# Side-chain chemistry at a nanobody interface with Wag31

The target is the cell wall synthesis protein Wag31 from Mycobacteriaceae.

Target sequence: MGDGELTAEDLRNVTFEKPPWGKRGYDEKSVQDFVALAARRLDGRGHLSAEDVRAVRFNKPPFGKRGFDEQQVDALLDDIAAAIADLDA

Starting nanobody, numbered sequentially along the chain: QVQLVESGGGLVQPGGSLRLSCAASGSTSNVKEMGWYRQAPGEQRESVASMFGETLPLYADSVKGRFTISRDNAKNTVALQMNSLKPEDTAVYYCHALSIYRGSTTDYWGQGTQVTVSS

A model of the two together, with the target as the first chain:
Amino acid sequence: MGDGELTAEDLRNVTFEKPPWGKRGYDEKSVQDFVALAARRLDGRGHLSAEDVRAVRFNKPPFGKRGFDEQQVDALLDDIAAAIADLDA
Amino acid sequence: QVQLVESGGGLVQPGGSLRLSCAASGSTSNVKEMGWYRQAPGEQRESVASMFGETLPLYADSVKGRFTISRDNAKNTVALQMNSLKPEDTAVYYCHALSIYRGSTTDYWGQGTQVTVSS
Repeated sequence: MGDGELTAEDLRNVTFEKPPWGKRGYDEKSVQDFVALAARRLDGRGHLSAEDVRAVRFNKPPFGKRGFDEQQVDALLDDIAAAIADLDA
Repeated sequence: QVQLVESGGGLVQPGGSLRLSCAASGSTSNVKEMGWYRQAPGEQRESVASMFGETLPLYADSVKGRFTISRDNAKNTVALQMNSLKPEDTAVYYCHALSIYRGSTTDYWGQGTQVTVSS
């Protein structure tokens, strides 16, 4: 990782914090499923594009759940889009 | 185990339309993406369109604006509306489903349905 490239293993090990007090984040299962789709792409499988990553939207979590911090998820999505763009270049 | 059954292929003139349909059965609760790949003779199988969840459609550049994917998760079906068909769309179209469970992914494939676009 000396050259800063995001890998599928990085995505399989990623964790997110809860959102700040008073806020609800993104639905946990939806984020986890999408991160798995992205890891698959970084392993050279599937067809997820950088444009697709920029288009993804996540719902709020179900009642009683706080979800994942939006800023942390959004930052990872930017890194994923960049990594996929490098594969497609 | 997920089984996929396609329908809707056939012969059509250039500029015509076809609608493909695919139904998934079996252990479908973890199917997170359904869609279509295609393969022409002598070519590698390539992605065409898929639906991740209910809200994120993914399209190959060559079909954007002409093909529309839709998914009915309650019925475990996916459909591909193919408009403005061209001879280069001629291929066997395979339904594909992606199961995701605890980060692990599994691919399932249909048997394929022929689409032929010819004058």

All structures and outcomes here reflect a model's predictions, not laboratory measurements.

## CDR2 and CDR3

The first variant, Ser50Tyr/Leu56Pro, underperformed the starting design in silico. In the binder's CDR2, Tyr50 kept serine's hydrogen bond to target His47 and added one to target Asp52. Pro56, however, only grazed target Ala55, whereas leucine had packed against both Ala55 and Val56. The lost nonpolar contact may have outweighed the new bond.

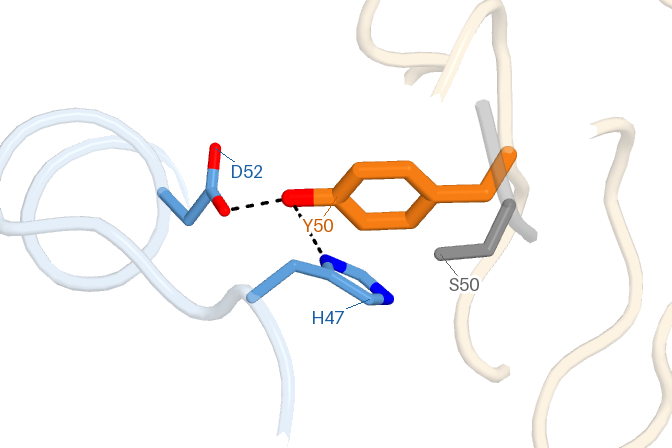
Ser50Tyr beside target His47 and Asp52, with the old side chain gray, the new one orange and target residues blue. Here and below, any dashes link polar atoms that lie close in one sampled model; the text counts only contacts that most of the models share.

Leu58Ile/Asp107Phe was strongly disfavored by the calculation. Binder Leu58 had rested on target His47, Leu48 and Asp52, while Asp107 in CDR3 had formed salt bridges with target Arg40 and Arg45. No reliable binding mode emerged, but phenylalanine could not have supplied that charge pairing.

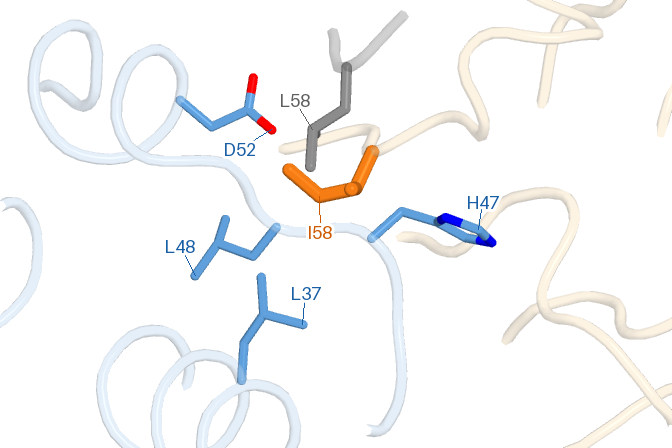
Leu58Ile with target Leu37, His47, Leu48 and Asp52.

Gly103Phe was predicted to be advantageous and became the running best. Glycine at this CDR3 position had only brushed target Ala36, whereas phenylalanine packed against target Leu11, Arg12, Val35, Ala36 and Ala39. Covering this largely nonpolar helical patch probably more than repaid the loss of binder Ile100's contact with Ala36.

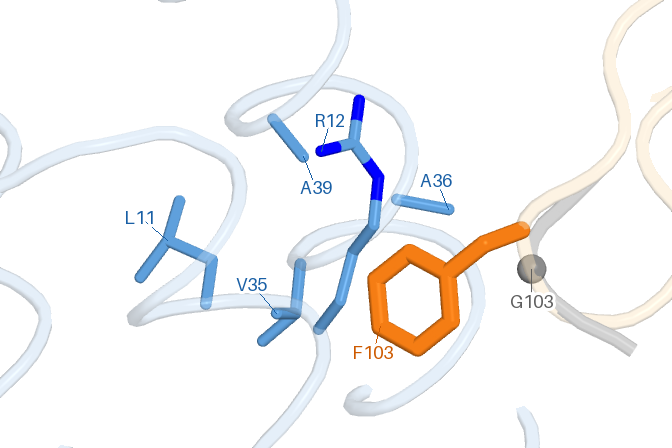
Gly103Phe with target Leu11, Arg12, Val35, Ala36 and Ala39.

Leu56Tyr was expected to reduce affinity sharply. Tyrosine still lay against target Ala55 and Val56, but binder Leu58 lost contact with target Leu48. The larger, more polar ring may have fitted poorly, although the contacts hardly explained so large a decline.

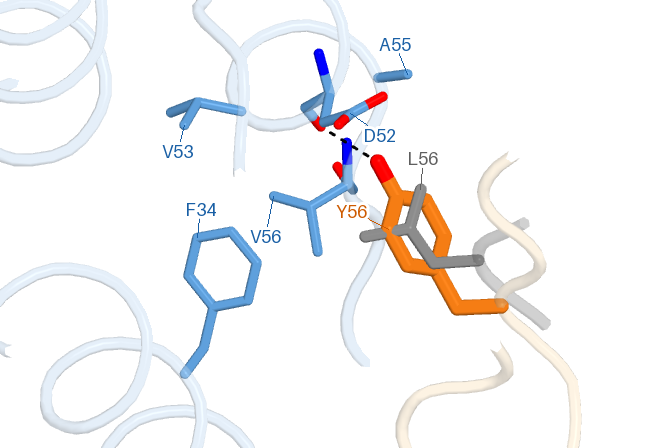
Leu56Tyr with target Phe34, Asp52, Ala55 and Val56.

## Charged and polar positions

Lys32Gly/Asp107Asn underperformed by a wide margin in silico. Glycine in CDR1 gave up the salt bridge to target Asp33, though it also removed a like charge near target Lys29. Neutral Asn107 could not keep the salt bridge to target Arg40, and binder Thr105 lost its hydrogen bond to that arginine. Either broken charge pair could have been costly.

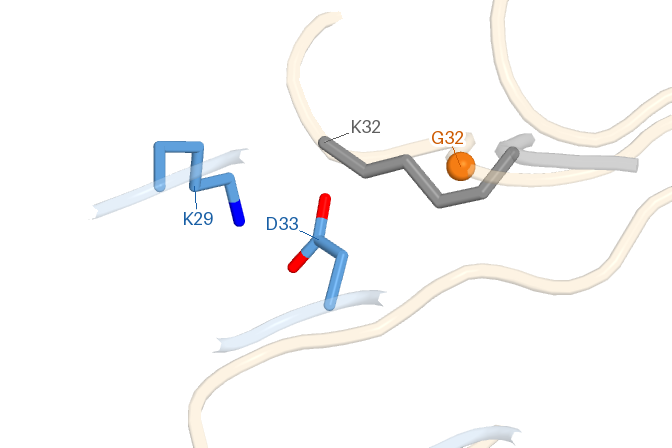
Lys32Gly with target Lys29 and Asp33.

The calculation also weighed heavily against Ser50Asp/Asp107Ser. Binder Asp50 lost the hydrogen bond to target His47, and Ser107 scarcely reached target Arg40. The nanobody shifted, pulling its Leu56 off target Ala55 and Val56, which suggested that one or both original polar contacts had helped position it.

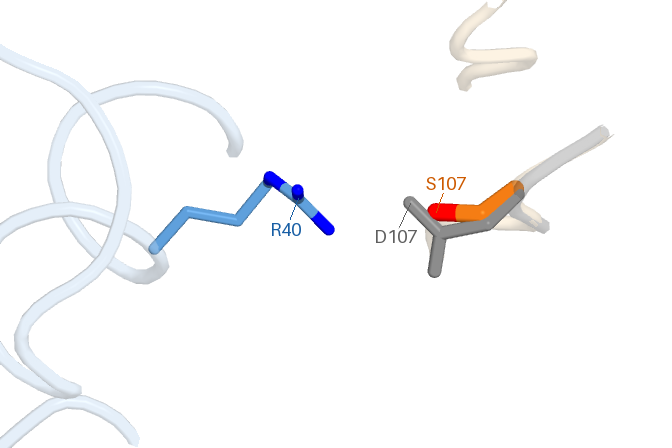
Asp107Ser near target Arg40, with the old binder laid onto the new pose.

Glu33Trp/Ser50Tyr was predicted to be very damaging. Binder Glu33 in CDR1 had only skimmed target Leu37 and His47. Tryptophan packed on Leu37, while Tyr50 lay against His47 without a hydrogen bond. Binder Phe52, Leu56 and Leu58 each lost packing, so the added rings may have crowded out existing contacts.

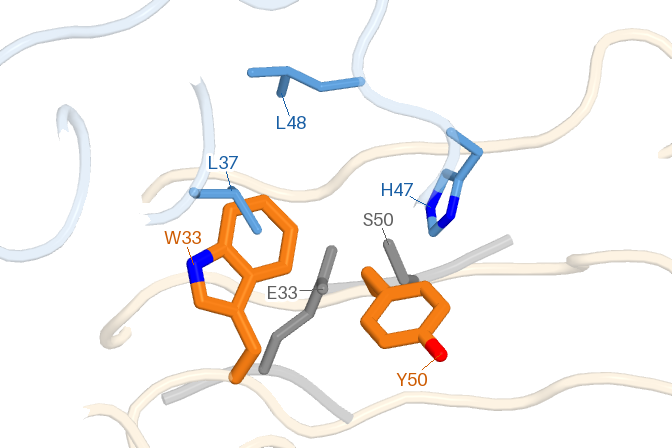
Glu33Trp/Ser50Tyr with target Leu37, His47 and Leu48.

## The aromatic positions

Phe52Tyr/Phe103Val fell far below the running best in silico. Binder Phe52 in CDR2 had packed on target Asp33, Phe34 and Leu37, and Phe103 had covered the patch around target Val35. The variant added a hydroxyl to one ring and replaced the other with a small branched group. With no dependable pose, their effects remained unresolved.

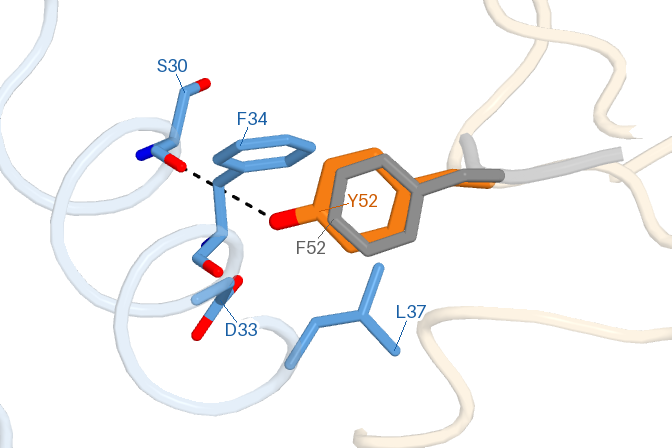
Phe52Tyr with target Ser30, Asp33, Phe34 and Leu37.

Phe52Leu/Phe103Tyr was disfavored by the calculation. Leucine retained the partners of binder Phe52, but Tyr103 kept only target Arg12, losing the nonpolar residues around it. A hydroxyl is costly to bury without a hydrogen-bond partner, which may explain this, though the leucine could also have contributed.

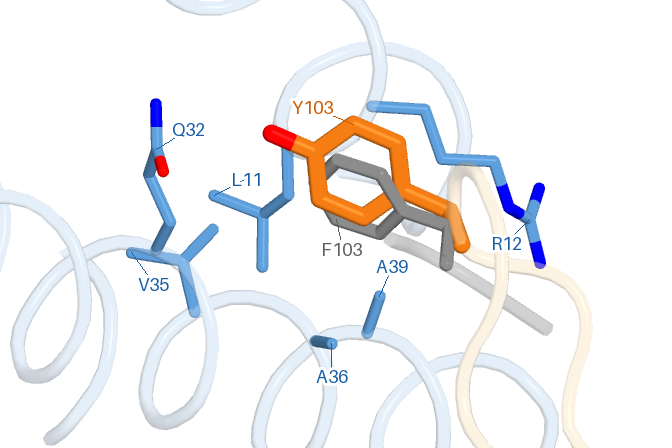
Phe103Tyr with target Leu11, Arg12, Val35, Ala36 and Ala39.

## The center and margins of the interface

Leu58Ile/Arg102Gly outperformed the running best in silico and replaced it. Binder Ile58 packed on target Asp52, with less reach toward His47 and Leu48 than leucine, and Gly102 in CDR3, like arginine, only grazed target Ala36. These contacts did not explain the gain, though glycine may have eased the loop's fit. Isoleucine's acceptance here pointed to Asp107Phe as the likelier problem in their earlier pairing.

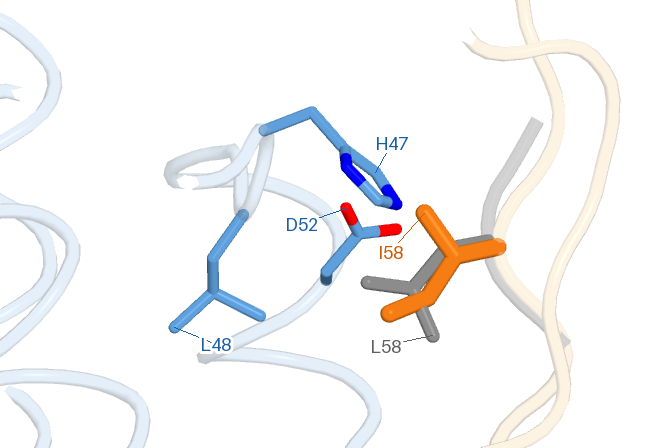
Leu58Ile with target His47, Leu48 and Asp52.

Thr55Val was expected to reduce affinity. Threonine in CDR2 had lightly touched target Arg57, and valine made no persistent contact. Exchanging a hydroxyl for a methyl apparently offered nothing while the side chain had no surface to pack against.

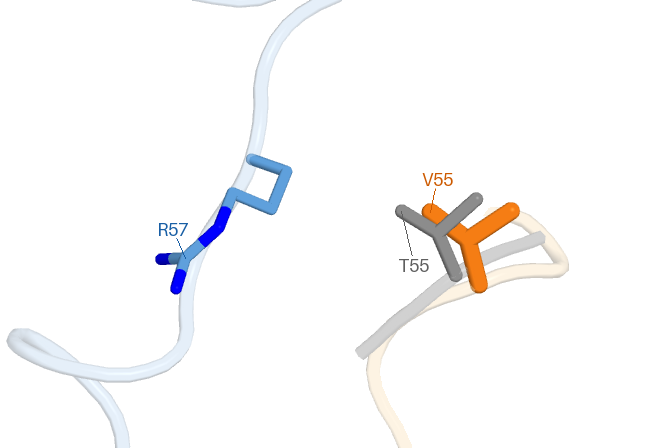
Thr55Val near target Arg57.

Phe52Tyr/Leu98Val was predicted to be highly damaging. Tyr52 kept target Phe34 and Leu37 but lost Asp33, while the shorter Val98 in CDR3 still packed on target Arg40. New contacts from binder Glu33 and Ile100 did not compensate. An ill-suited hydroxyl or looser packing against the arginine could have been responsible.

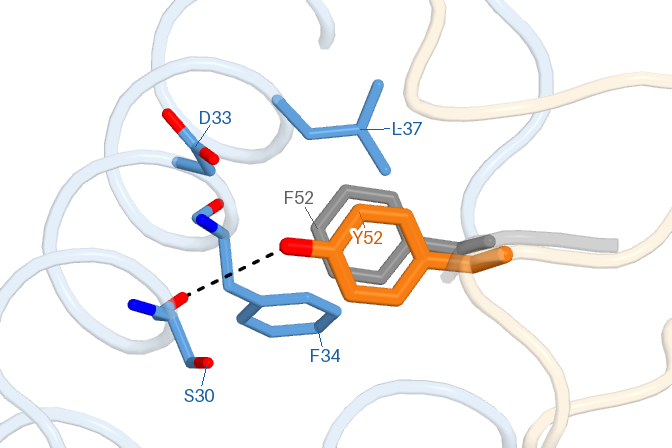
Phe52Tyr with target Ser30, Asp33, Phe34 and Leu37.

Thr55Val/Tyr101Leu underperformed in silico. Binder Val55, like threonine, made only glancing contact with target Arg57, and neither residue at CDR3 position 101 engaged the target steadily. The contacts offered no clear explanation, but the result matched that of Thr55Val alone.

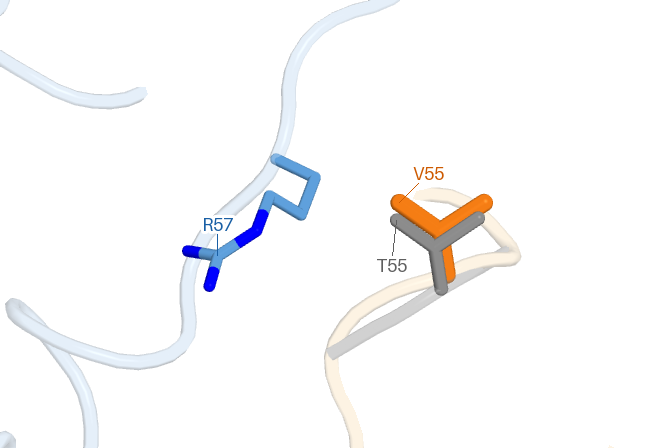
Thr55Val beside target Arg57.

Ser50Ala/Leu98Phe was strongly disfavored by the calculation. Alanine could not hydrogen-bond to target His47. Phe98 added target Leu37 to its contact with Arg40, but binder Thr105 lost both its hydrogen bond and its packing with Arg40. The ring may have disturbed this polar arrangement, compounding the loss at position 50.

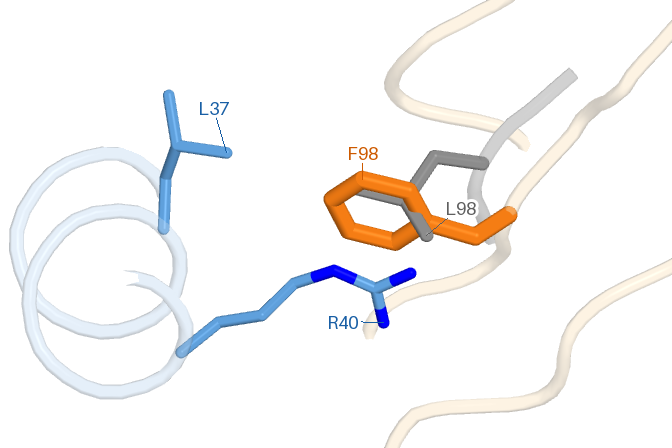
Leu98Phe with target Leu37 and Arg40.

Tyr59Gln was predicted to be tolerated, with essentially no change, and was not carried forward. Neither side chain at this CDR2 position touched the target consistently, which probably explained the indifference, although binder Leu56 gained contact with target Asp52.

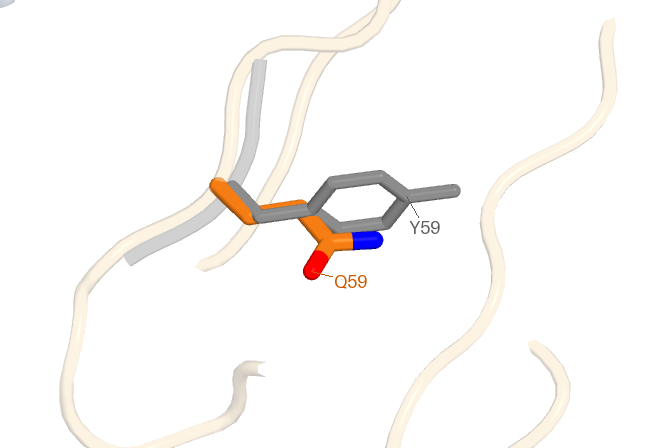
Tyr59Gln, with no target residue close enough to be drawn.

## Loop shape and side-chain packing

Phe52Pro/Asp107Leu was expected to reduce affinity greatly and gave no credible pose. Proline removed the ring that had rested on target Asp33, Phe34 and Leu37, and leucine removed the charge paired with target Arg40 and Arg45. Either loss might have sufficed.

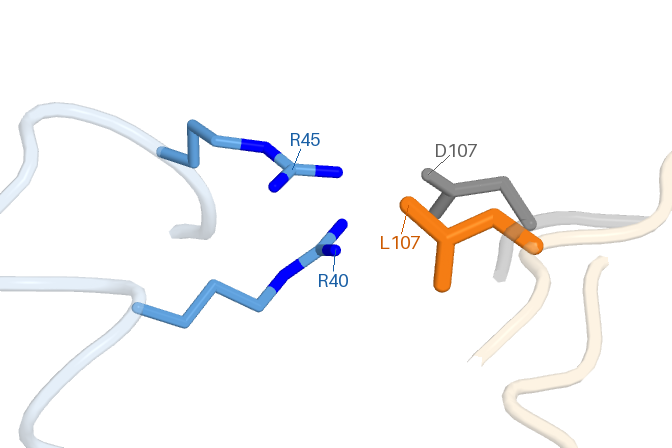
Asp107Leu near target Arg40 and Arg45, with the variant laid onto the earlier design's pose.

Glu33Arg/Leu56Phe underperformed severely in silico. It reversed a binder charge near target Leu37 and His47 and enlarged the side chain on target Ala55 and Val56. The model could not place this variant with confidence, so crowding at position 56, as suspected for tyrosine, remained conjecture.

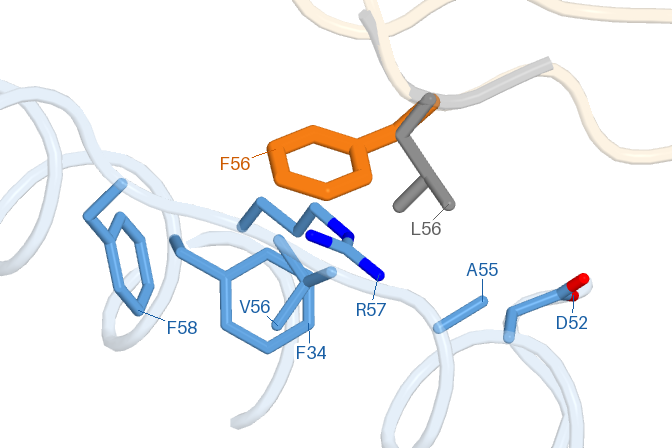
Leu56Phe near target Phe34, Ala55 and Val56, with the variant laid onto the earlier design's pose.

Leu98Tyr/Gly102Met was likewise predicted to be very damaging, with no trustworthy pose. Binder Leu98 had packed on target Arg40, and Gly102 had sat just within reach of target Ala36. Both replacements added bulk, perhaps more than CDR3 could accommodate against this helix.

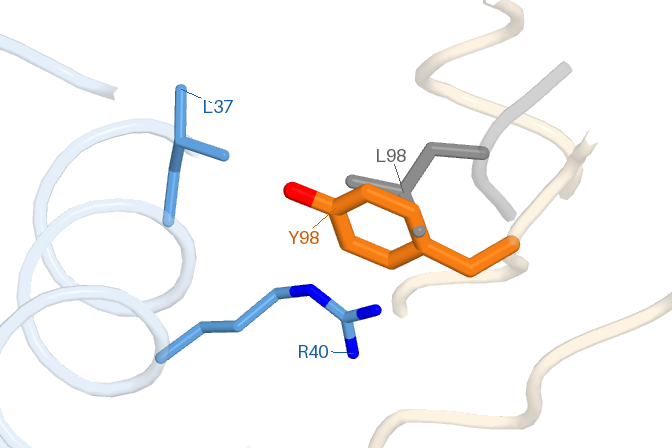
Leu98Tyr with target Leu37 and Arg40.

Thr55Val/Pro57Asp was favored by the calculation and became the running best. Where threonine had only brushed target Arg57, Val55 packed on target Val56, Arg57 and Phe58 and formed a backbone-to-backbone hydrogen bond with Arg57. Binder Asp57 made no lasting contact, while proline had grazed target Asp52. Since Thr55Val alone had underperformed, replacing the rigid proline may have let CDR2 settle against the target loop, although Pro57Asp was never tried alone.

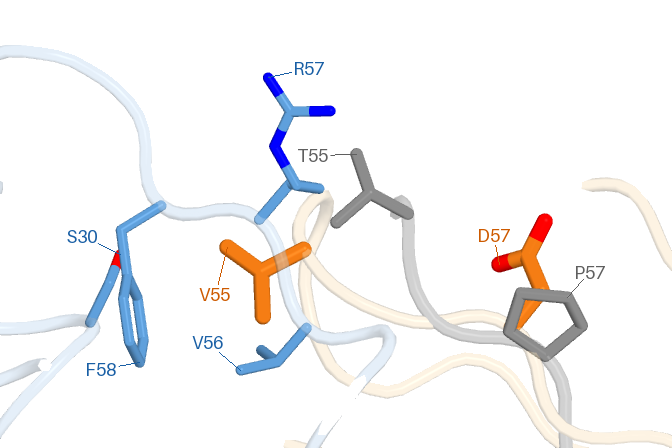
Thr55Val/Pro57Asp with target Ser30, Val56, Arg57 and Phe58.

## What the predictions favor against Wag31

The best design overall carried Thr55Val/Pro57Asp/Leu58Ile/Arg102Gly/Gly103Phe. It far outperformed the starting nanobody in silico, and its interface was predicted with confidence.

Final sequence: QVQLVESGGGLVQPGGSLRLSCAASGSTSNVKEMGWYRQAPGEQRESVASMFGEVLDIYADSVKGRFTISRDNAKNTVALQMNSLKPEDTAVYYCHALSIYGFSTTDYWGQGTQVTVSS

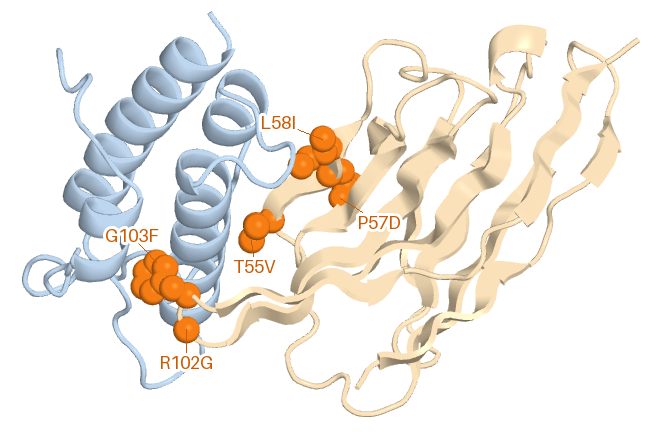
The final complex, with the target pale blue, the binder pale orange and side chains that differ from the start shown as orange spheres.

The predictions favored nonpolar side chains of the right size: binder Phe103 on the helical patch around target Leu11, Val35 and Ala39, Phe52 on target Phe34 and Leu37, and Leu56 on target Ala55 and Val56. Binder Ile58 suited the area by target His47 and Asp52, and Val55 suited the target's Val56–Phe58 loop when accompanied by Asp57.

The favored designs also kept complementary charges, with binder Asp107 facing target Arg40 and Arg45, Lys32 facing target Asp33, and framework Lys64 facing target Glu51. Binder Leu98 and Thr105 supported Arg40 through packing and hydrogen bonding, and positions 50 and 102 stayed small, as serine and glycine.

The calculation disfavored every variant that neutralized binder Asp107, replaced Ser50, Phe52, Leu98 or Phe103, or put a ring at position 56. Most of these changes came in pairs, so their individual costs remained uncertain. Overall, the predictions favored filling uncovered nonpolar surface while preserving salt bridges and avoiding extra bulk where side chains already fitted.